Interviewer: The target is a bacterial DUF503 domain-containing protein: MSNSIVGLCTIELYLPGMSSLKDKRRILKSLLTRMRNTFNVAAAEVGHQDKWQVALISFTTVSNSAAYTQRVLEDVLRWIDGAFPDIQVMSEEIDLL

The starting binder is a nanobody: DVQLVESGGGLVQAGGSLRVSCAASGRTSIIKNTGWFRQAPGKEREFVAAIYFSDGSTYYADSVKGRFTISRDSAKNTVYLQMNSLKPEDTAVYYCAATRVSSVTPAQLAEVSRYWGQGTQVTVSS

Predicted starting complex, target first:
């Protein structure tokens, strides 16, 4: 058996004050680019692409440790709260695969 | 952001029963599973029982199957461990632990649970 643990986190974001899809896309591009540059994760917007104030984002990482994989995902969540104070995380789901 | 407090421990005679409680406060909506662990002096902490909030599934260590029952009162944010037919070898500090991760095995719970209570002592005399 391989010792590969994949972690997947999916979050629903609320972006109050967005007045266009263009504004939303700019903020999400910044969030996703900075996330990928700061953490060892793959990330994408996976839902609500046509809405101004809501987004669904997924990010994933892999390691040989369930605890470490979970910690990476939790670190991303804390980083979002600190780096993007105008974005609210409305729900989050963490799965280890 | 989540606090867990155990209560209900005490001294009981072999063959007796005891119920311990794990009350959660704070940001309890993120809790996906709660488990009970125990640690006797000089021994490693061991898994006792778990309840998974999504479907109500329960799991037990072989040493306690048929004697212990884990349950949940979601309105009170409290998980219980009913311990029947207690034996001296059940003597330990009992800890509850909670995880925010949905798809974990009982074997992984200790490793991935971020929220732990301070423990409650259960002593079973012969």
């Amino acid at each position: 058996m391989s010792n590969s643990i994949v972690g997947l986190c999916t979050i629903e974001l609320y972006l109050p004050g967005m007045s266009s899809l263009k504004d939303k896309r700019r903020i999400l591009k910044s969030l996703l680019t900075r996330m990928r540059n700061t953490f060892n994760v793959a990330a994408a917007e996976v839902g609500h692409q046509d809405k101004w104030q809501v987004a669904l984002i997924s990010f994933t990482t892999v390691s040989n440790s369930a605890a470490y994989t979970q910690r990476v995902l939790e670190d991303v969540l804390r980083w979002i709260d600190g780096a993007f104070p105008d974005i609210q995380v409305m729900s989050e789901e963490i799965d280890l695969l | 952001d989540v606090q867990l407090v155990e209560s209900g421990g005490g001294l009981v005679q072999a063959g007796g029963s005891l119920r311990v409680s794990c009350a959660a406060s704070g940001r309890t909506s993120i809790i996906k599973n709660t488990g009970w662990f125990r640690q006797a002096p000089g021994k490693e902490r061991e898994f006792v029982a778990a309840i998974y909030f999504s479907d109500g599934s329960t799991y037990y260590a072989d040493s306690v199957k048929g004697r212990f029952t884990i349950s949940r009162d979601s309105a009170k944010n409290t998980v219980y461990l009913q311990m029947n037919s207690l034996k001296p070898e059940d003597t330990a500090v009992y800890y509850c632990a909670a995880t925010r991760v949905s798809s974990v095995t009982p074997a992984q719970l200790a490793e991935v649970s971020r929220y732990w209570g301070q423990g409650t002592q259960v002593t079973v005399s012969s």

Numbering runs sequentially along each chain, without an antibody scheme. Where do they meet?

Designer: The binder's CDR3 loop lies against the target's strand residues Glu92 to Leu96 and helix residues Ala66, Ala67, Gln70 and Glu74. CDR1 adds salt bridges. All structures and outcomes here are computed predictions, not measurements.

Interviewer: We begin with tryptophan in place of the binder's Arg100, a CDR3 residue that touches the target's Glu74 and Ile94 and pairs with Glu92. True or false: this should favor binding.

Designer: False; it is predicted to disfavor binding, and no reliable complex emerges. The bulky ring may fit poorly between helix and strand.

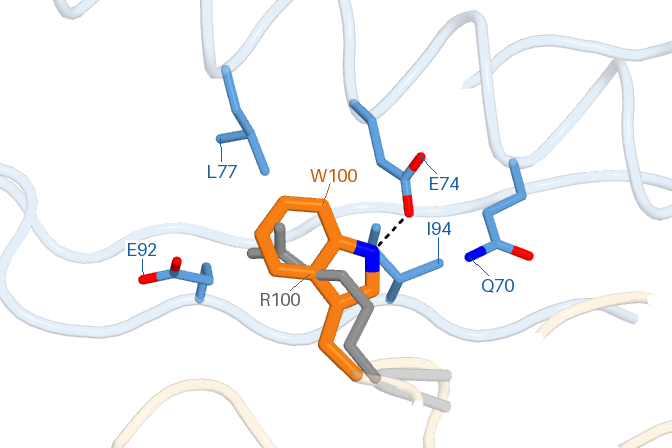
Tryptophan (orange) in place of Arg100 (gray), with the target's Gln70, Glu74, Glu92 and Ile94 in blue. Here and below, any dashes link polar atoms that lie close in one sampled model; the discussion ignores those that don't recur across predictions.

Interviewer: Now lysine in place of Arg100, plus aspartate in place of Glu111, which hydrogen-bonds to the backbone of the target's Ala66 and Ala67. Does the binder hold on any differently?

Designer: Yes, it is predicted to lose hold, with no dependable placement. Both charges survive, so reach or shape may matter, but neither replacement can be singled out.

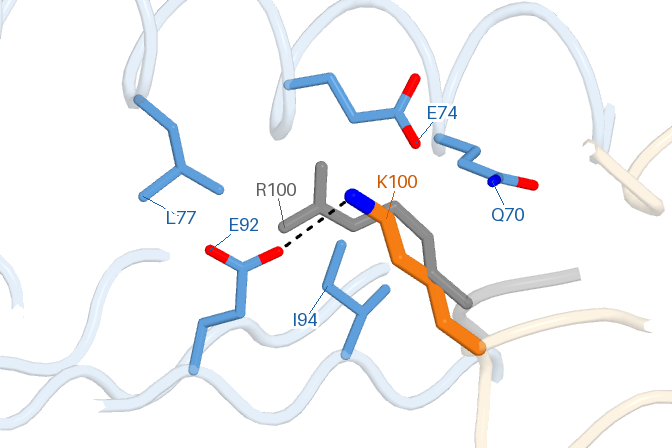
Lysine in place of Arg100, near the target's Glu74, Glu92 and Ile94.

Interviewer: The binder's Arg114, also in CDR3, pairs with the target's Glu74, touches Gln70 and hydrogen-bonds to Ala67's backbone. Is serine there tighter or looser?

Designer: Neither; predicted affinity is about the same, so the starting sequence remains the working design. Serine hydrogen-bonds to Gln70 and Glu74, perhaps compensating for the salt bridge, while the binder's Ser102 and Ser103 lose bonds to the target's Glu93 and Asp95.

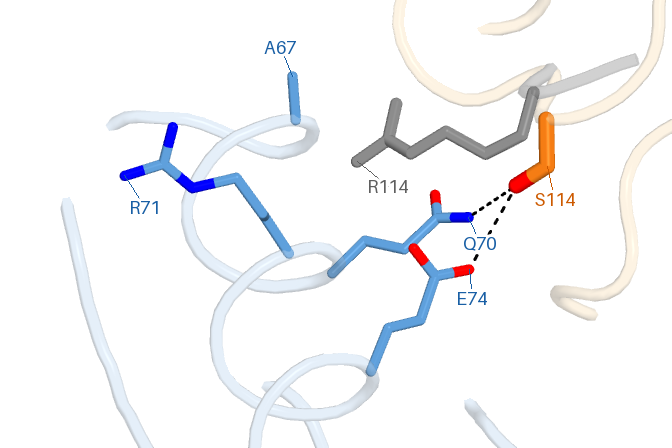
Serine in place of Arg114, beside the target's Gln70 and Glu74.

Interviewer: What's the likely effect of phenylalanine in place of Arg114, with serine in place of Arg27, the CDR1 partner of the target's Glu92?

Designer: Likely a loss in binding, and the arrangement becomes uncertain. Removing positive charge from an acidic interface could be responsible, though the replacements can't be separated.

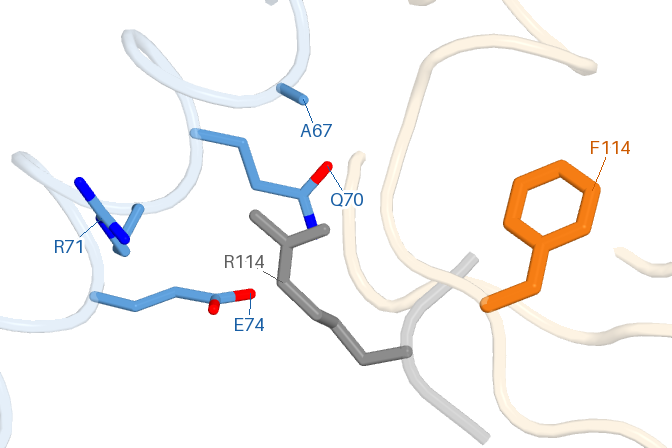
Phenylalanine in place of Arg114, beside the target's Gln70 and Glu74.

Interviewer: Take threonine in place of Arg114 and histidine in place of Val101, which nestles against the target's Gln70 and Ile94 through Leu96. True or false: these should favor binding.

Designer: False; they are predicted to disfavor it, leaving no trustworthy structure. A polar ring may suit valine's largely greasy niche poorly, but threonine could contribute too.

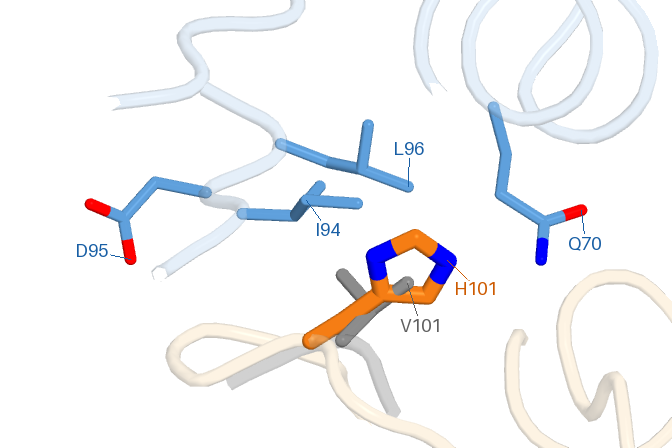
Histidine in place of Val101, among the target's Gln70, Ile94, Asp95 and Leu96.

Interviewer: The binder's Ser103 hydrogen-bonds to the target's Asp95 and Leu96's backbone. With arginine there, does its hold change?

Designer: Yes, it is predicted to hold on better, and this becomes the working design. Arginine lies against Asp95 and Leu97 and pairs backbones with Leu96, although the binder's Val104 and Arg114 give up some contacts. A long, positive side chain plausibly suits this acidic strand, even without a salt bridge here.

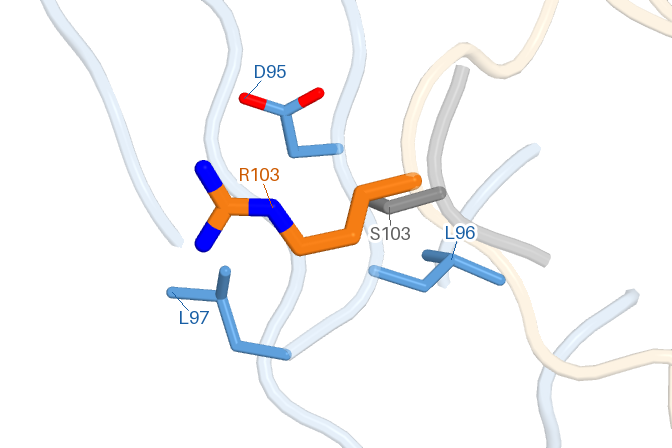
Arginine in place of Ser103, by the target's Asp95, Leu96 and Leu97.

Interviewer: The binder's Ser102 touches and hydrogen-bonds to the target's Glu93, and pairs backbones with Ile94. Is threonine there tighter or looser?

Designer: Neither, by prediction, so serine stays. The hydrogen bond to Glu93 goes, but threonine still touches that residue and keeps the backbone pairing, which may matter more.

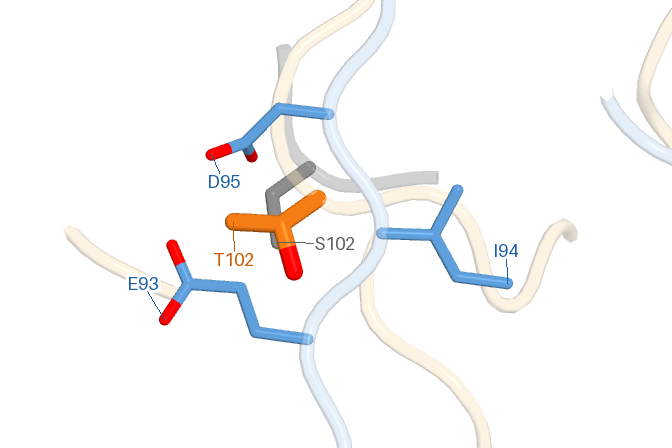
Threonine in place of Ser102, by the target's Glu93 and Ile94.

Interviewer: And the likely effect of glycine in place of Ser102, removing the side chain that meets Glu93?

Designer: Likely no real change, and serine again stays. Glycine retains only the backbone bond to the target's Ile94, suggesting that the main chain does the work here.

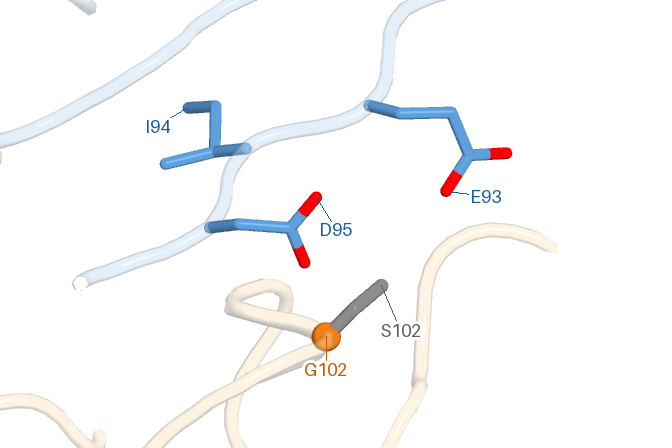
Glycine in place of Ser102, by the target's Glu93 and Ile94.

Interviewer: The binder's Arg100 now pairs with the target's Glu74 and Glu92 and touches Ile94. True or false: aspartate there should favor binding.

Designer: True, in the prediction, and it joins the working design. Aspartate hydrogen-bonds to the target's Gln70, against which the binder's Val112 now rests. Yet it surrenders the salt bridges and sits near the like-charged Glu74. A short side chain may let the loop settle better, but the contacts don't fully explain this.

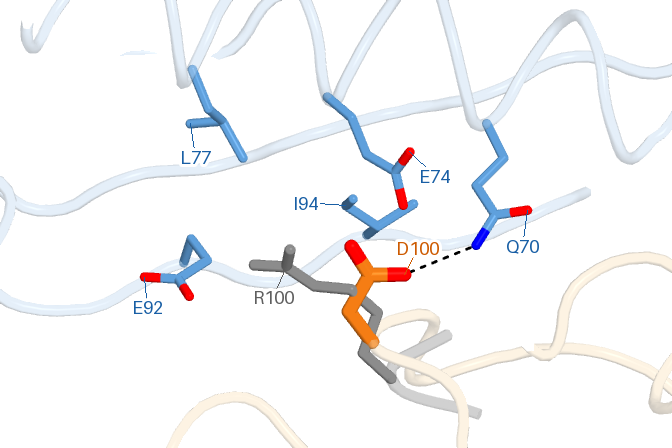
Aspartate in place of Arg100, near the target's Gln70, Glu74 and Glu92.

Interviewer: Next is phenylalanine in place of Tyr52, a CDR2 residue without steady target contact, and threonine in place of Ser102, still against the target's Glu93 and Ile94. Does the hold differ?

Designer: Yes, it is expected to hold on better, and both carry forward. Phenylalanine makes no lasting contact, while threonine adds a hydrogen bond to Ile94's backbone. The binder's Arg103 leaves Leu97 and forms salt bridges with Glu93 and Asp95, and its Lys32 pairs with Glu92. The loop may be better seated, but threonine alone was neutral in an earlier design, so credit stays with the pair.

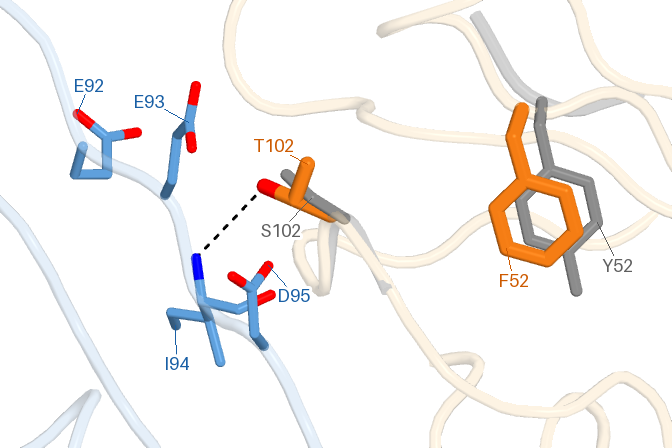
Threonine in place of Ser102 and phenylalanine in place of Tyr52, with the target's Glu92 through Asp95.

Interviewer: Consider serine in place of both Arg103, with those salt bridges, and Arg114, which engages the target's Gln70 and Glu74. Tighter or looser?

Designer: Much looser, by prediction, with no convincing complex. Serine at 114 was tolerated earlier, which casts suspicion on losing Arg103, but the surroundings have changed and both losses could matter.

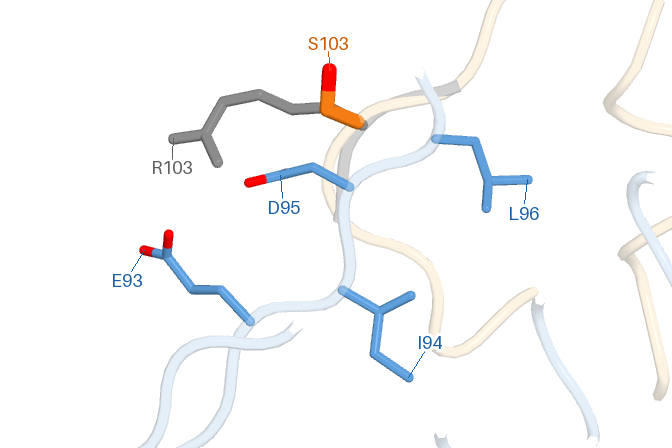
Serine in place of Arg103, by the target's Glu93 through Leu96.

Interviewer: What's the likely effect of tyrosine in place of Thr102, against the target's Glu93 and Ile94, with leucine in place of Arg114, against Gln70 and Glu74?

Designer: Likely a large loss in binding, and the binder's position is unresolved. Tyrosine might crowd the backbone pairing, and leucine offers no polar group to the helix. Either could be responsible.

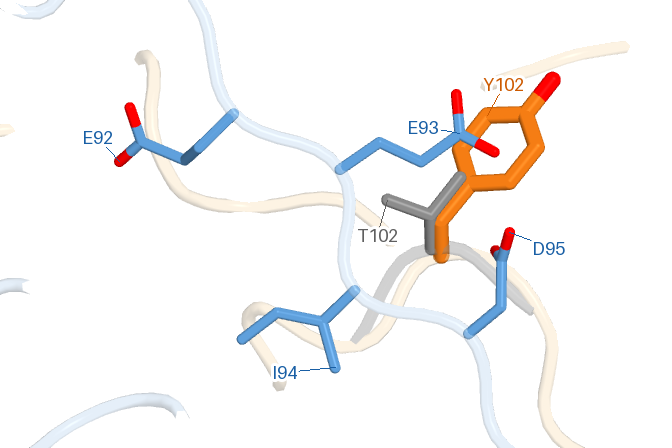
Tyrosine in place of Thr102, by the target's Glu93 and Ile94.

Interviewer: Now histidine in place of Ser54, a CDR2 residue with no stable target contact, and tyrosine in place of Gln108, which touches the target's Ala66 from CDR3. True or false: these should favor binding.

Designer: True, as modelled, and both enter the working design. Tyrosine covers Ala66 and reaches the target's Ile5, while histidine finds no steady partner. Added hydrophobic contact is a plausible reason, though this trial doesn't isolate it.

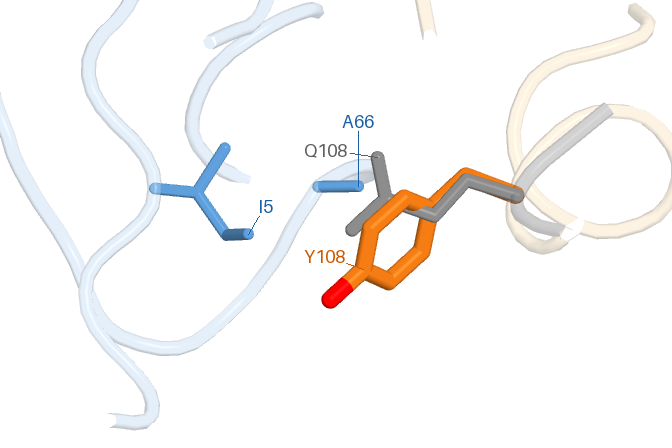
Tyrosine in place of Gln108, with the target's Ile5 and Ala66.

Interviewer: The binder's Arg114 hydrogen-bonds to and leans on the target's Gln70, pairs with Glu74 and lies near the like-charged Arg71. With lysine there, does the hold change?

Designer: Yes, it is predicted to lose hold badly. Lysine keeps the salt bridge but loses Gln70. Elsewhere, the binder's Thr99 also loses Gln70, Lys32 loses Glu92 and Thr102 drops a bond to Ile94's backbone, though Glu111 gains one to Ser65. Charge alone seems insufficient; arginine's broad, hydrogen-bonding tip may help organize this interface.

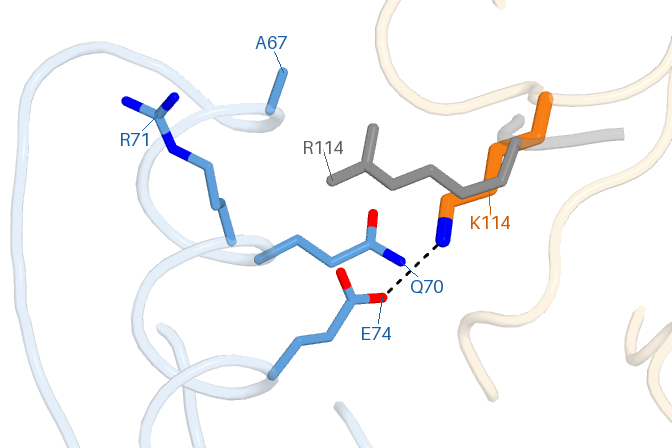
Lysine in place of Arg114, by the target's Gln70, Arg71 and Glu74.

Interviewer: The binder's Thr99, in CDR3, hydrogen-bonds to the target's Gln70. Is tyrosine there tighter or looser?

Designer: Predicted to be far looser, without a credible bound structure. Tyrosine's hydroxyl sits much farther out, so it probably can't reproduce that bond, and its ring may crowd the loop.

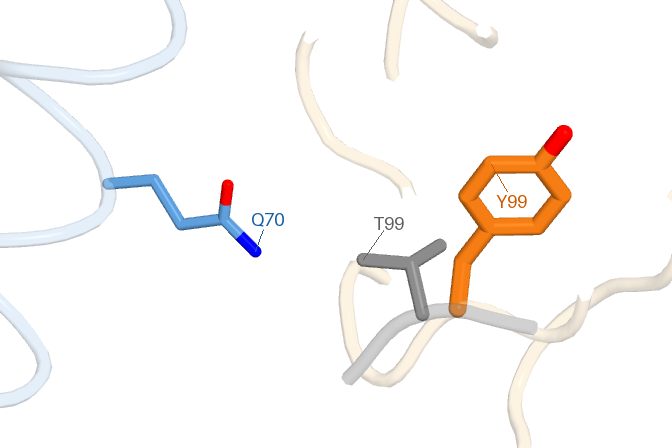
Tyrosine in place of Thr99, near the target's Gln70.

Interviewer: What's the likely effect of tyrosine in place of Arg114, the partner of the target's Gln70 and Glu74?

Designer: Likely a loss in binding. Tyrosine rests against both and hydrogen-bonds to Glu74, but lacks the salt bridge and the hydrogen bond to Gln70. Lysine also lacks that Gln70 bond, whereas the tolerated serine makes one, hinting that it matters.

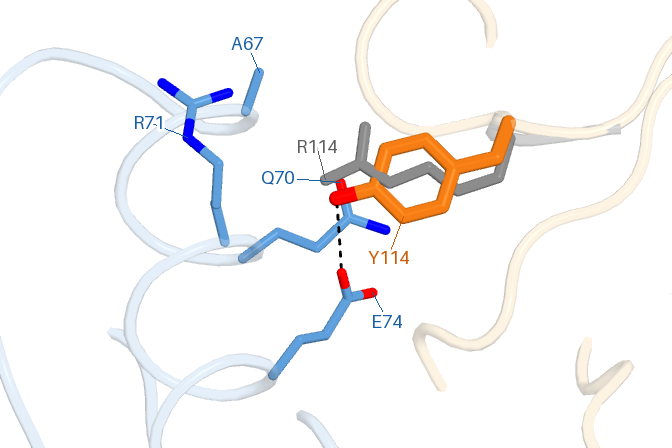
Tyrosine in place of Arg114, by the target's Gln70, Arg71 and Glu74.

Interviewer: Which design comes out best overall?

Designer: The one carrying Phe52, His54, Asp100, Thr102, Arg103 and Tyr108: DVQLVESGGGLVQAGGSLRVSCAASGRTSIIKNTGWFRQAPGKEREFVAAIFFHDGSTYYADSVKGRFTISRDSAKNTVYLQMNSLKPEDTAVYYCAATDVTRVTPAYLAEVSRYWGQGTQVTVSS

It is predicted to bind far better than the start, with moderate confidence in the interface.

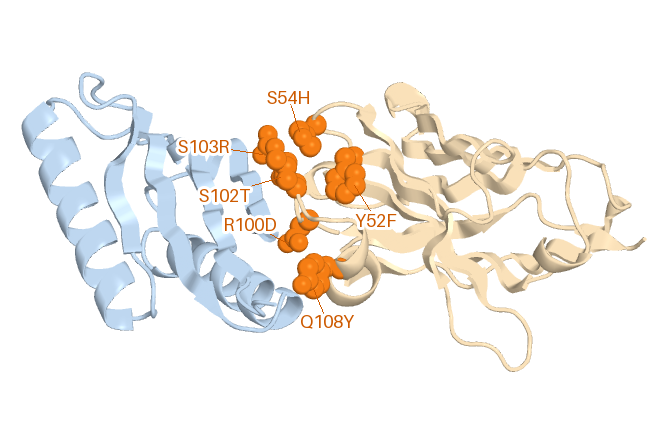
The final complex, with the target pale blue, the binder pale orange and side chains that differ from the start as orange spheres.

Interviewer: What does this target want from a binder?

Designer: The predictions favor a CDR3 that spans strand and helix. Along the strand, they favor a small binder residue at 102 pairing backbones with the target's Ile94, and arginine at 103 meeting Glu93 and Asp95, with Lys32 reaching Glu92. The binder's Val101 and Val104 supply compact hydrophobic contact around Leu96.

On the helix, they favor hydrogen bonds to the target's Gln70 from short polar residues at 99 and 100, and from arginine at 114, which also pairs with Glu74. The binder's Glu111 and Val112 cover the region around Ala66, and an aromatic at 108 may help by reaching Ile5.

They disfavor bulky rings at 99 and 100, and possibly at 101 and 102, where the evidence comes from paired replacements. They also discourage choosing by charge alone: on this acidic surface, aspartate improves on arginine at 100, while lysine is a poor substitute at 114.